Scientist: Which surface does the binder cover on this BspA family leucine-rich repeat surface protein from Campylobacter lari?

The target is MIEDEINLKDIDTRFITDMSELFKNSTRSDFKGLKYWDVSNVKSMASMFEGCENFNQDLSSWDVSNVKSMASMFEGCENFNQDLSSWDTSKVDYMHKMFRNCHKLDKSIAQKWKLEQDYLF

The starting antibody Fv is VH: EVQLVESGGGLVQPGGSLRLSCAASGFIFIVYWMNWVRQAPGKGLEWVSYIQPIFGNTYYADSVKGRFTISRDNAKNSLYLQMNSLRAEDTAVYYCARNHDESAQGGVLSHWGQGTLVTVSS VL: DIQLTQSPSSLSASVGDRVTITCQASQDIYGFLNWYQQKPGKAPKLLIYDASSLETGVPSRFSGSGSGTDFTFTISSLQPEDIATYYCQQTDDLYGITFGGGTKVEIK

A model of the two together, with the target as the first chain:
Amino acid sequence: MIEDEINLKDIDTRFITDMSELFKNSTRSDFKGLKYWDVSNVKSMASMFEGCENFNQDLSSWDVSNVKSMASMFEGCENFNQDLSSWDTSKVDYMHKMFRNCHKLDKSIAQKWKLEQDYLF
Amino acid sequence: EVQLVESGGGLVQPGGSLRLSCAASGFIFIVYWMNWVRQAPGKGLEWVSYIQPIFGNTYYADSVKGRFTISRDNAKNSLYLQMNSLRAEDTAVYYCARNHDESAQGGVLSHWGQGTLVTVSS
Amino acid sequence: DIQLTQSPSSLSASVGDRVTITCQASQDIYGFLNWYQQKPGKAPKLLIYDASSLETGVPSRFSGSGSGTDFTFTISSLQPEDIATYYCQQTDDLYGITFGGGTKVEIK
């Protein structure tokens, strides 16, 4: 992945439907600005932040209600500890390994989403 | 309507180079993953490469890694494949393809060009 | 790489027959399997995505089912225009997207 220190809040995301792997294994030092993204048309976030060891951004403001896959979305985000329980995940068909190796994340989100811990983690 | 038109195929000797182009129209090019897929005569389909939107990250099949380079020019709505160090096994029809809008996963190819033939022969 | 084994490699059937093609993955790919039709001399055309979702404009006689490792593609009533080769494709591993070997369908 080509590393880029451009301010993420300036990127127009309104028409993007596929964000699969967008930041997979990214070594970016700064993820500020992500909370301003319009992700309301996104259908896939599979592996979007997979392997981002230092990622810990609050994305609770994202409208994810049209997303169909979050498989491995935060897999390997070892420092991630944000509460995403407010997300409307009712259309998500795939969430396997979403938080695998998220060592700092409170596992109670599995109960809140009525999912098995070993499915998410 | 979505259209993808490949060009640049032809006959080339082993070890040679060739550059394929794909002209895209009818959609917002800059927001889509774009792909190359090839098919050797009488054989099945083989994914070759894709390039992501936004940051332009690239991925390659092991069979072409280090020899082929995918690129895009978003101002011209064009996708390219630079093929170097060509081998007989690279002989194929090469297709340009765009990702699906509704799939739960990337890599689903909803729109295809008609292909351009590359023949690598001495 | 994830290997996809299609069966049969070819078949002949009569107009109106139910046709079934299988695709078996070498590992769990969840529902990330897609089906394409390719007529002689033409580019492939997407028919089914995400195992069972019908692509826009594709006739309802085409369907897909399955999850995990075992997937099925069905033509409920074969038509003359369905003569083609059909390919499955897995998209679980985006670093190694693979296709099945294809199934040639003919009218007898």
């Amino acid at each position: 992945m080509i590393e880029d220190e451009i301010n993420l809040k300036d990127i127009d995301t309104r028409f993007i439907t596929d964000m699969s792997e967008l930041f997979k294994n990214s070594t970016r030092s700064d993820f500020k600005g992500l909370k301003y993204w319009d992700v309301s048309n996104v259908k896939s976030m599979a592996s979007m932040f997979e392997g981002c060891e230092n990622f810990n951004q609050d994305l609770s403001s994202w409208d994810v209600s049209n997303v169909k896959s979050m498989a491995s979305m935060f897999e390997g985000c070892e420092n991630f500890n944000q509460d995403l329980s407010s997300w409307d995940t009712s259309k998500v068909d795939y969430m396997h390994k979403m938080f695998r190796n998220c060592h700092k994340l409170d596992k109670s989100i599995a109960q809140k989403w009525k999912l098995e811990q070993d499915y998410l983690f | 309507e979505v259209q993808l038109v490949e060009s640049g195929g032809g006959l080339v000797q082993p070890g040679g180079s060739l550059r394929l182009s794909c002209a895209a129209s009818g959609f917002i090019f800059i927001v889509y993953w774009m792909n190359w897929v090839r098919q050797a005569p009488g054989k099945g389909l083989e994914w070759v490469s894709y390039i992501q939107p936004i940051f332009g990250n690239t991925y390659y099949a092991d069979s072409v890694k280090g020899r082929f380079t995918i690129s895009r020019d978003n101002a011209k709505n064009s996708l390219y494949l630079q093929m170097n160090s060509l081998r007989a096994e690279d002989t194929a029809v090469y297709y340009c393809a765009r990702n699906h809008d509704e799939s739960a996963q990337g890599g689903v190819l909803s729109h295809w060009g008609q292909g351009t033939l590359v023949t690598v022969s001495s | 790489d994830i290997q996809l084994t299609q069966s049969p490699s070819s078949l002949s059937a009569s107009v109106g027959d139910r046709v079934t093609i299988t695709c078996q993955a070498s590992q769990d790919i969840y529902g990330f399997l897609n089906w394409y039709q390719q007529k002689p001399g033409k580019a492939p055309k997407l028919l089914i995505y995400d195992a069972s979702s019908l692509e826009t404009g594709v006739p309802s006689r085409f369907s897909g089912s399955g999850s995990g490792t075992d997937f099925t593609f069905t033509i409920s009533s074969l038509q003359p225009e369905d003569i083609a080769t059909y390919y499955c494709q897995q998209t679980d591993d985006l670093y190694g997207i693979t296709f099945g070997g294809g199934t040639k369908v003919e009218i007898k």

Colleague: It covers a surface made mostly of loops, with hydrophobic, acidic and basic patches. Structures and binding outcomes here are all predictions, with no affinity measurements behind them. Numbering is sequential along each chain.

Scientist: What does light p.Tyr95Asp do in CDR-L3?

Colleague: This candidate is predicted to bind better and becomes the baseline, the design that further substitutions build on. Tyrosine rests against target Lys24, whereas aspartate forms a salt bridge with it. That pairing probably outweighs repulsion from nearby target Glu21.

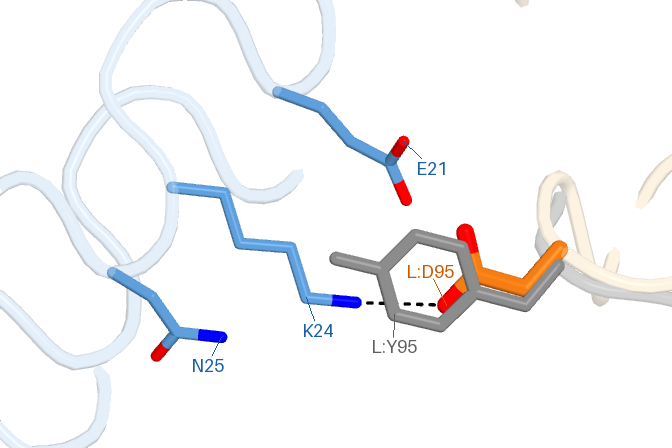
Light p.Tyr95Asp is shown with the old side chain gray, the new one orange, and target Glu21, Lys24 and Asn25 blue. Dashes in these pictures mark polar contacts in a single prediction; the discussion ignores those that don't recur across predictions.

Scientist: And heavy p.Ala104Gln, in CDR-H3?

Colleague: Computed binding goes down, so alanine stays. Both residues make a backbone hydrogen bond to target Ser44 and lie against target Lys68 and Tyr94, which leaves the decline unexplained.

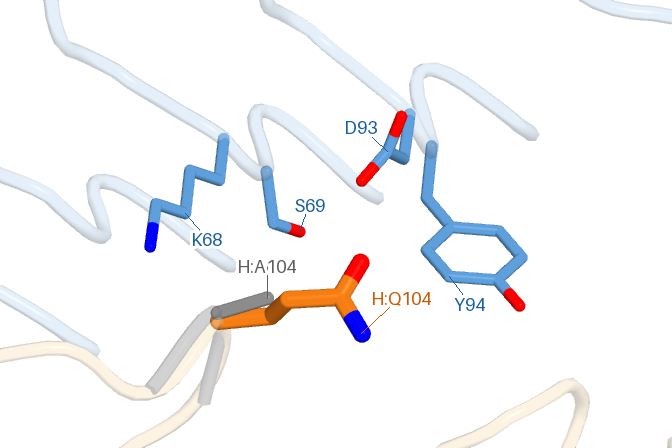
Heavy p.Ala104Gln appears beside target Lys68, Ser69, Asp93 and Tyr94.

Scientist: How about light p.Asp92Glu?

Colleague: Predicted affinity is about the same, and the baseline keeps aspartate. Neither acid makes lasting contact with the target from this CDR-L3 position.

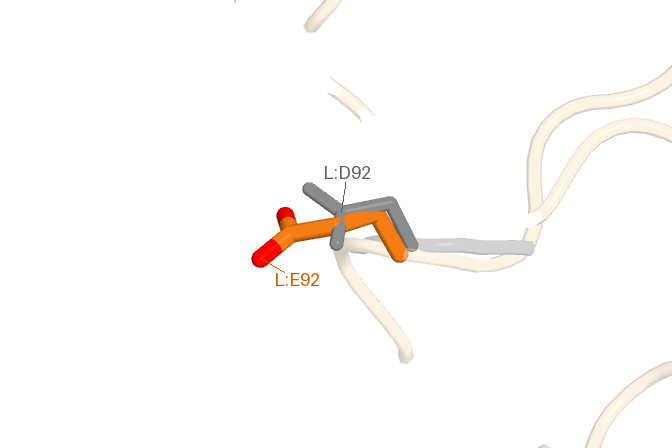
Light p.Asp92Glu has no target residue close enough to be drawn.

Scientist: What happens with heavy p.Trp33Lys, in CDR-H1?

Colleague: Predicted affinity increases, and lysine joins the baseline. Tryptophan lies against target Asp18 and Ser20 and hydrogen-bonds to the Asp18 backbone. Lysine still touches Asp18, but forms a salt bridge with it and hydrogen-bonds to the side chain and backbone of Ser20. A flexible, positive donor seems to suit this acidic, polar spot. Nearby, heavy Gln52 gains contact with target Leu22, and heavy Tyr59 gains a hydrogen bond to the backbone of target Glu21.

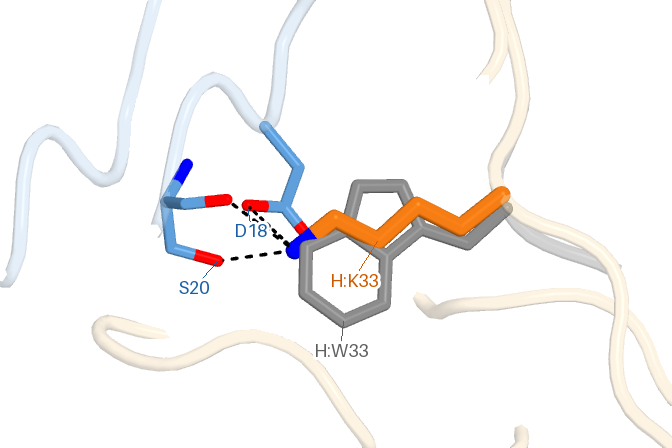
Heavy p.Trp33Lys is drawn with target Asp18 and Ser20.

Scientist: What about light p.Tyr30Gly, in CDR-L1?

Colleague: This candidate is expected to be a far weaker binder, so tyrosine remains. Its ring sits against target Tyr94 and His96, while glycine, lacking a side chain, holds no stable contact. The salt bridge from heavy Glu102 to target Lys43 also disappears. Losing the aromatic surface probably unsettles the interface beyond this loop.

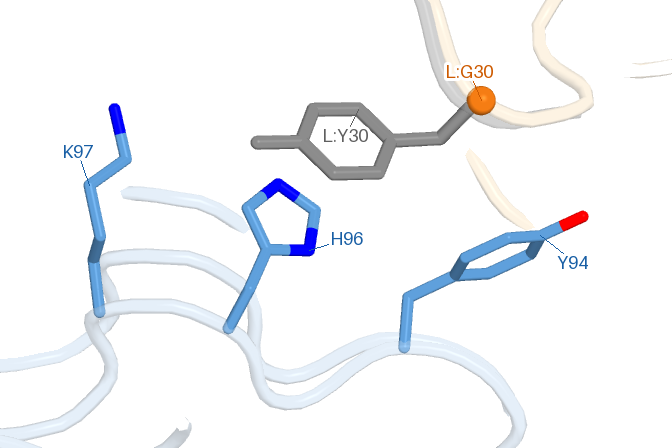
Light p.Tyr30Gly appears with target Tyr94, His96 and Lys97.

Scientist: And light p.Phe32Met, in the same loop?

Colleague: Computed binding hardly moves, and phenylalanine is retained. Methionine touches the same target residues, Tyr94 and His96, suggesting that a flexible hydrophobic chain can stand in for this ring.

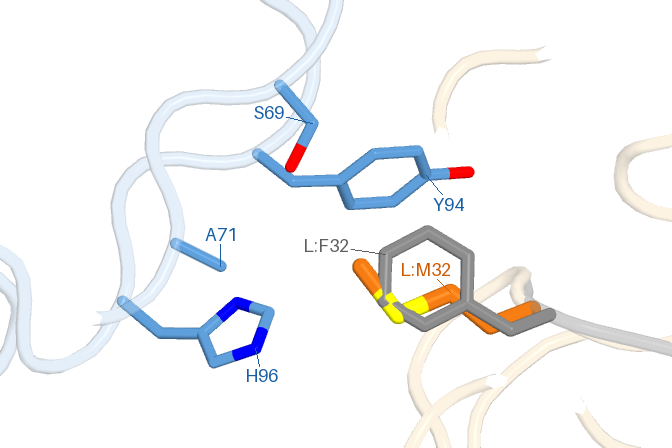
Light p.Phe32Met is shown near target Ser69, Ala71, Tyr94 and His96.

Scientist: How does heavy p.Phe55Thr fare in CDR-H2?

Colleague: It is predicted to bind about as well, leaving the baseline unchanged. Phenylalanine meets target Ile6, Leu8, Ile11 and Phe23; the smaller threonine meets Leu22 and Phe23. This hydrophobic patch apparently does not require a large ring here.

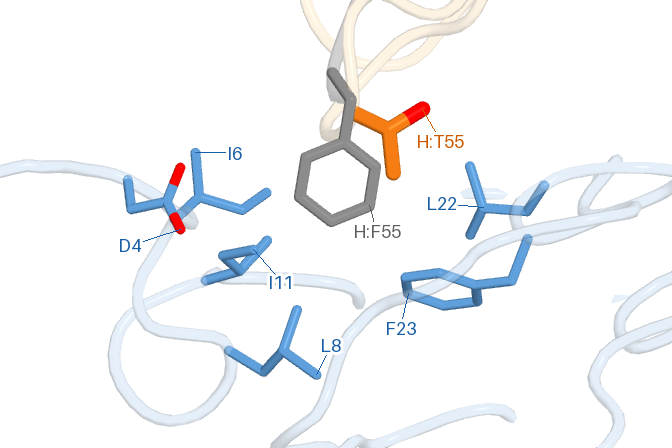
Heavy p.Phe55Thr appears among target Ile6, Leu8, Ile11, Leu22 and Phe23.

Scientist: What comes of light p.Leu94Met, in CDR-L3?

Colleague: Computed binding goes up, and the substitution is carried forward. Leucine contacts target Glu21, while methionine also reaches target Ser20 and Ala46, so its longer, unbranched chain may fit more closely. Elsewhere, heavy Gln105 gains a hydrogen bond to target Ser69 and the heavy Gly106 backbone bonds to target Ser20, although heavy Ala104 loses contact with target Lys68.

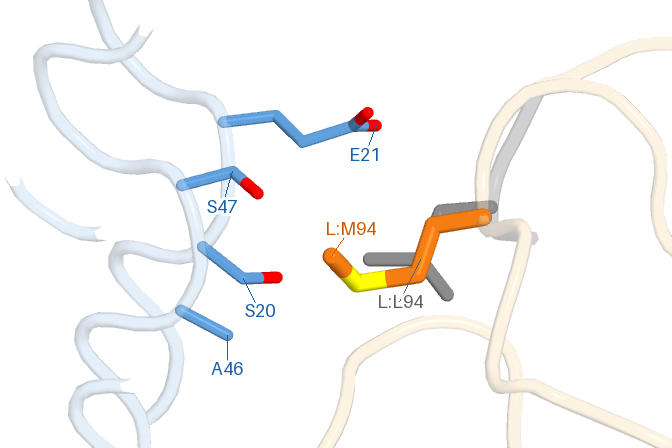
Light p.Leu94Met is drawn with target Ser20, Glu21, Ala46 and Ser47.

Scientist: And heavy p.Asp101Glu, in CDR-H3?

Colleague: Predicted affinity holds roughly level, so aspartate stays. Either acid only grazes target Thr17 and Lys43. Heavy Phe55 picks up contact with target Leu22, without evident benefit.

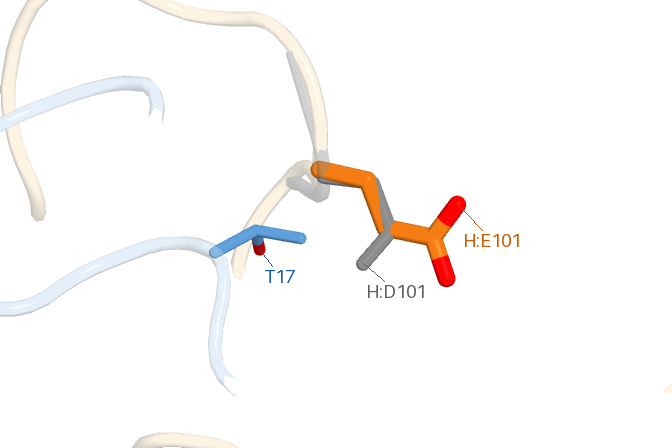
Heavy p.Asp101Glu appears beside target Thr17.

Scientist: What does heavy p.Asn57Ser do in CDR-H2?

Colleague: It leaves computed binding about the same and is not adopted. Asparagine brushes target Glu3 and Leu22, and serine brushes only Leu22, so there seems little to lose.

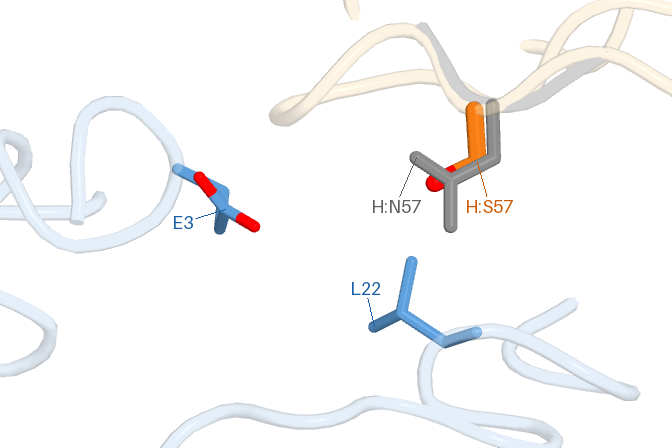
Heavy p.Asn57Ser is shown with target Glu3 and Leu22.

Scientist: How about heavy p.Glu102Asp, in CDR-H3?

Colleague: This candidate is expected to be a comparable binder, and the baseline keeps glutamate. The shorter acid preserves the salt bridges to target Lys43 and Lys68 and the backbone hydrogen bond to Lys68, which probably explains the tolerance. Heavy Asp101 also settles against target Thr17.

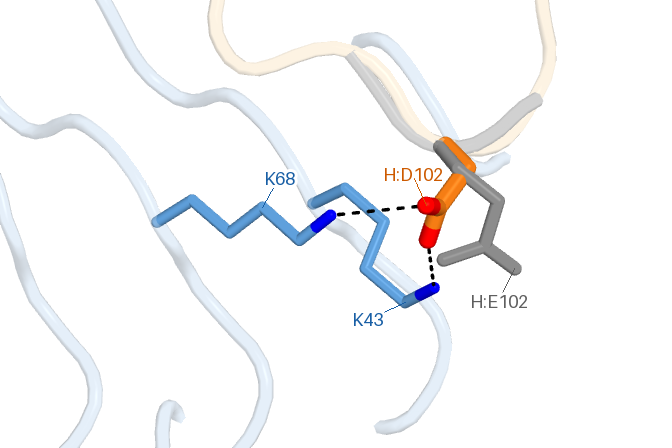
Heavy p.Glu102Asp is drawn with target Lys43 and Lys68.

Scientist: What happens with heavy p.Lys33Trp?

Colleague: Predicted affinity decreases, so lysine remains. The restored tryptophan touches target Asp18 and Ser20 but lacks lysine's salt bridge and hydrogen bonds, and heavy Tyr59 loses its bond to the target Glu21 backbone. This supports the inference that polar pairing matters more here than bulk.

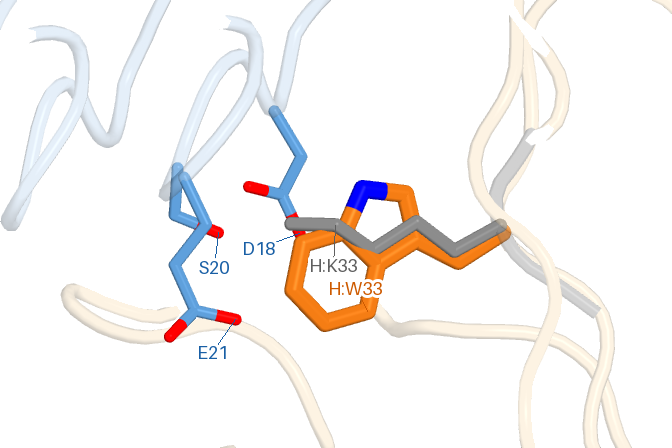
Heavy p.Lys33Trp appears with target Asp18, Ser20 and Glu21.

Scientist: And heavy p.Phe55Glu?

Colleague: There is little change in computed binding, and phenylalanine stays. Glutamate keeps contact with target Ile6, gives up Leu8, Ile11 and Phe23, and forms a salt bridge with target Arg28. That may offset the lost packing, though the threonine result suggests the position is simply permissive.

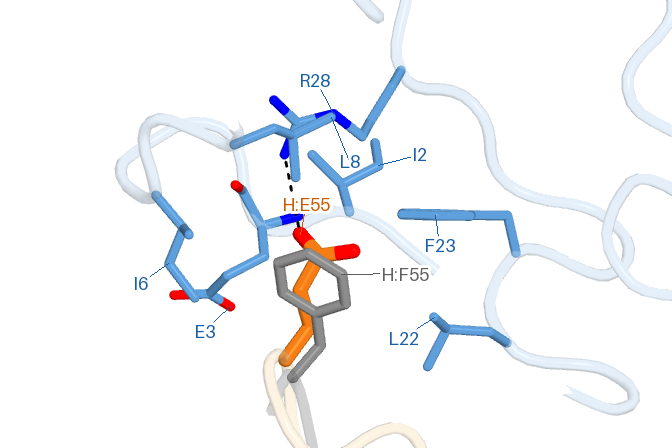
Heavy p.Phe55Glu is shown among target Ile6, Leu8, Leu22, Phe23 and Arg28.

Scientist: How does light p.Met94His fare?

Colleague: It is predicted to bind worse, so methionine is kept. Histidine touches and hydrogen-bonds to target Glu21 but loses target Ser20 and Ala46. The hydrogen bonds from heavy Tyr59 to the target Glu21 backbone and from heavy Gln105 to target Ser69 also go. A rigid polar ring probably follows this surface less well than methionine.

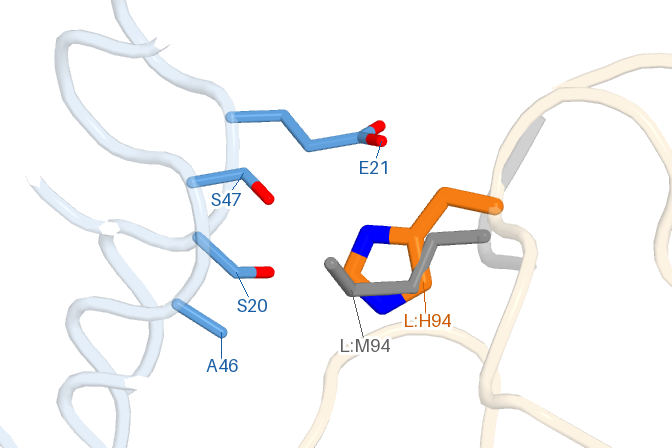
Light p.Met94His is drawn with target Ser20, Glu21, Ala46 and Ser47.

Scientist: What about heavy p.Asp101Asn?

Colleague: Predicted affinity is essentially unchanged, and the baseline stands. Aspartate skims target Thr17 and Lys43, whereas asparagine rests against Thr17, and heavy Phe55 again reaches target Leu22. The negative charge appears dispensable here.

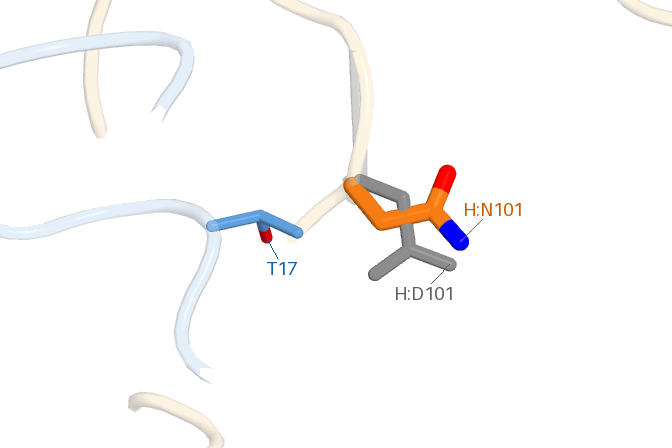
Heavy p.Asp101Asn appears beside target Thr17.

Scientist: And heavy p.Ile28Leu, in CDR-H1?

Colleague: It is predicted to bind similarly, so isoleucine stays. Both isomers lie against target Phe15, presumably offering equivalent hydrophobic surface. Heavy Phe55 adds contact with target Leu22 here too.

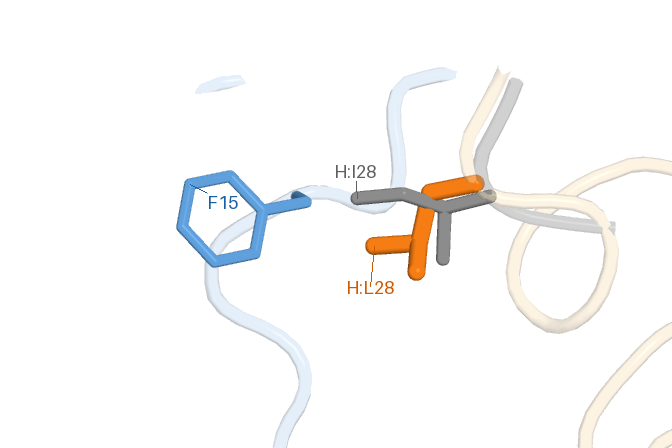
Heavy p.Ile28Leu is shown with target Phe15.

Scientist: Which design comes out best overall?

Colleague: The one carrying heavy p.Trp33Lys and light p.Leu94Met/p.Tyr95Asp. It is predicted to bind far better than the start, with a confidently modelled interface.

Its sequence is VH: EVQLVESGGGLVQPGGSLRLSCAASGFIFIVYKMNWVRQAPGKGLEWVSYIQPIFGNTYYADSVKGRFTISRDNAKNSLYLQMNSLRAEDTAVYYCARNHDESAQGGVLSHWGQGTLVTVSS VL: DIQLTQSPSSLSASVGDRVTITCQASQDIYGFLNWYQQKPGKAPKLLIYDASSLETGVPSRFSGSGSGTDFTFTISSLQPEDIATYYCQQTDDMDGITFGGGTKVEIK

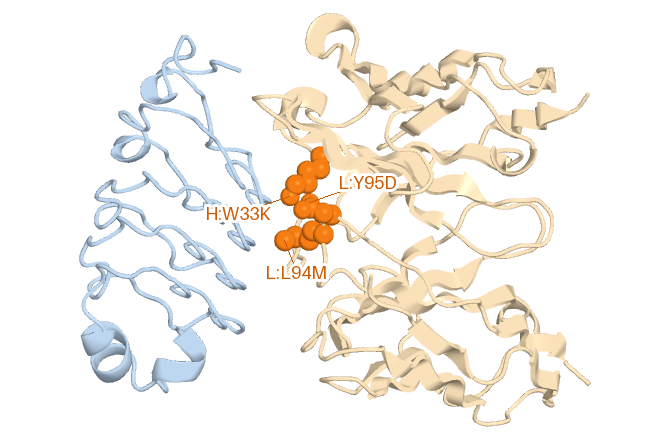
The whole final complex shows the target in pale blue, the binder in pale orange, and side chains that differ from the start as orange spheres.

Scientist: So what does this target want from a binder?

Colleague: The predictions favor matched charges: lysine at heavy 33 for target Asp18, aspartate at light 95 for target Lys24, and either acid at heavy 102 for target Lys43 and Lys68. They also favor flexible methionine at light 94, and covering target Tyr94 and His96 with tyrosine at light 30 and phenylalanine or methionine at light 32.

Heavy 28, 55, 57 and 101 and light 92 tolerate the substitutions tried, without clear gain. The predictions argue most strongly against glycine at light 30, and also against tryptophan at heavy 33, glutamine at heavy 104 and histidine at light 94.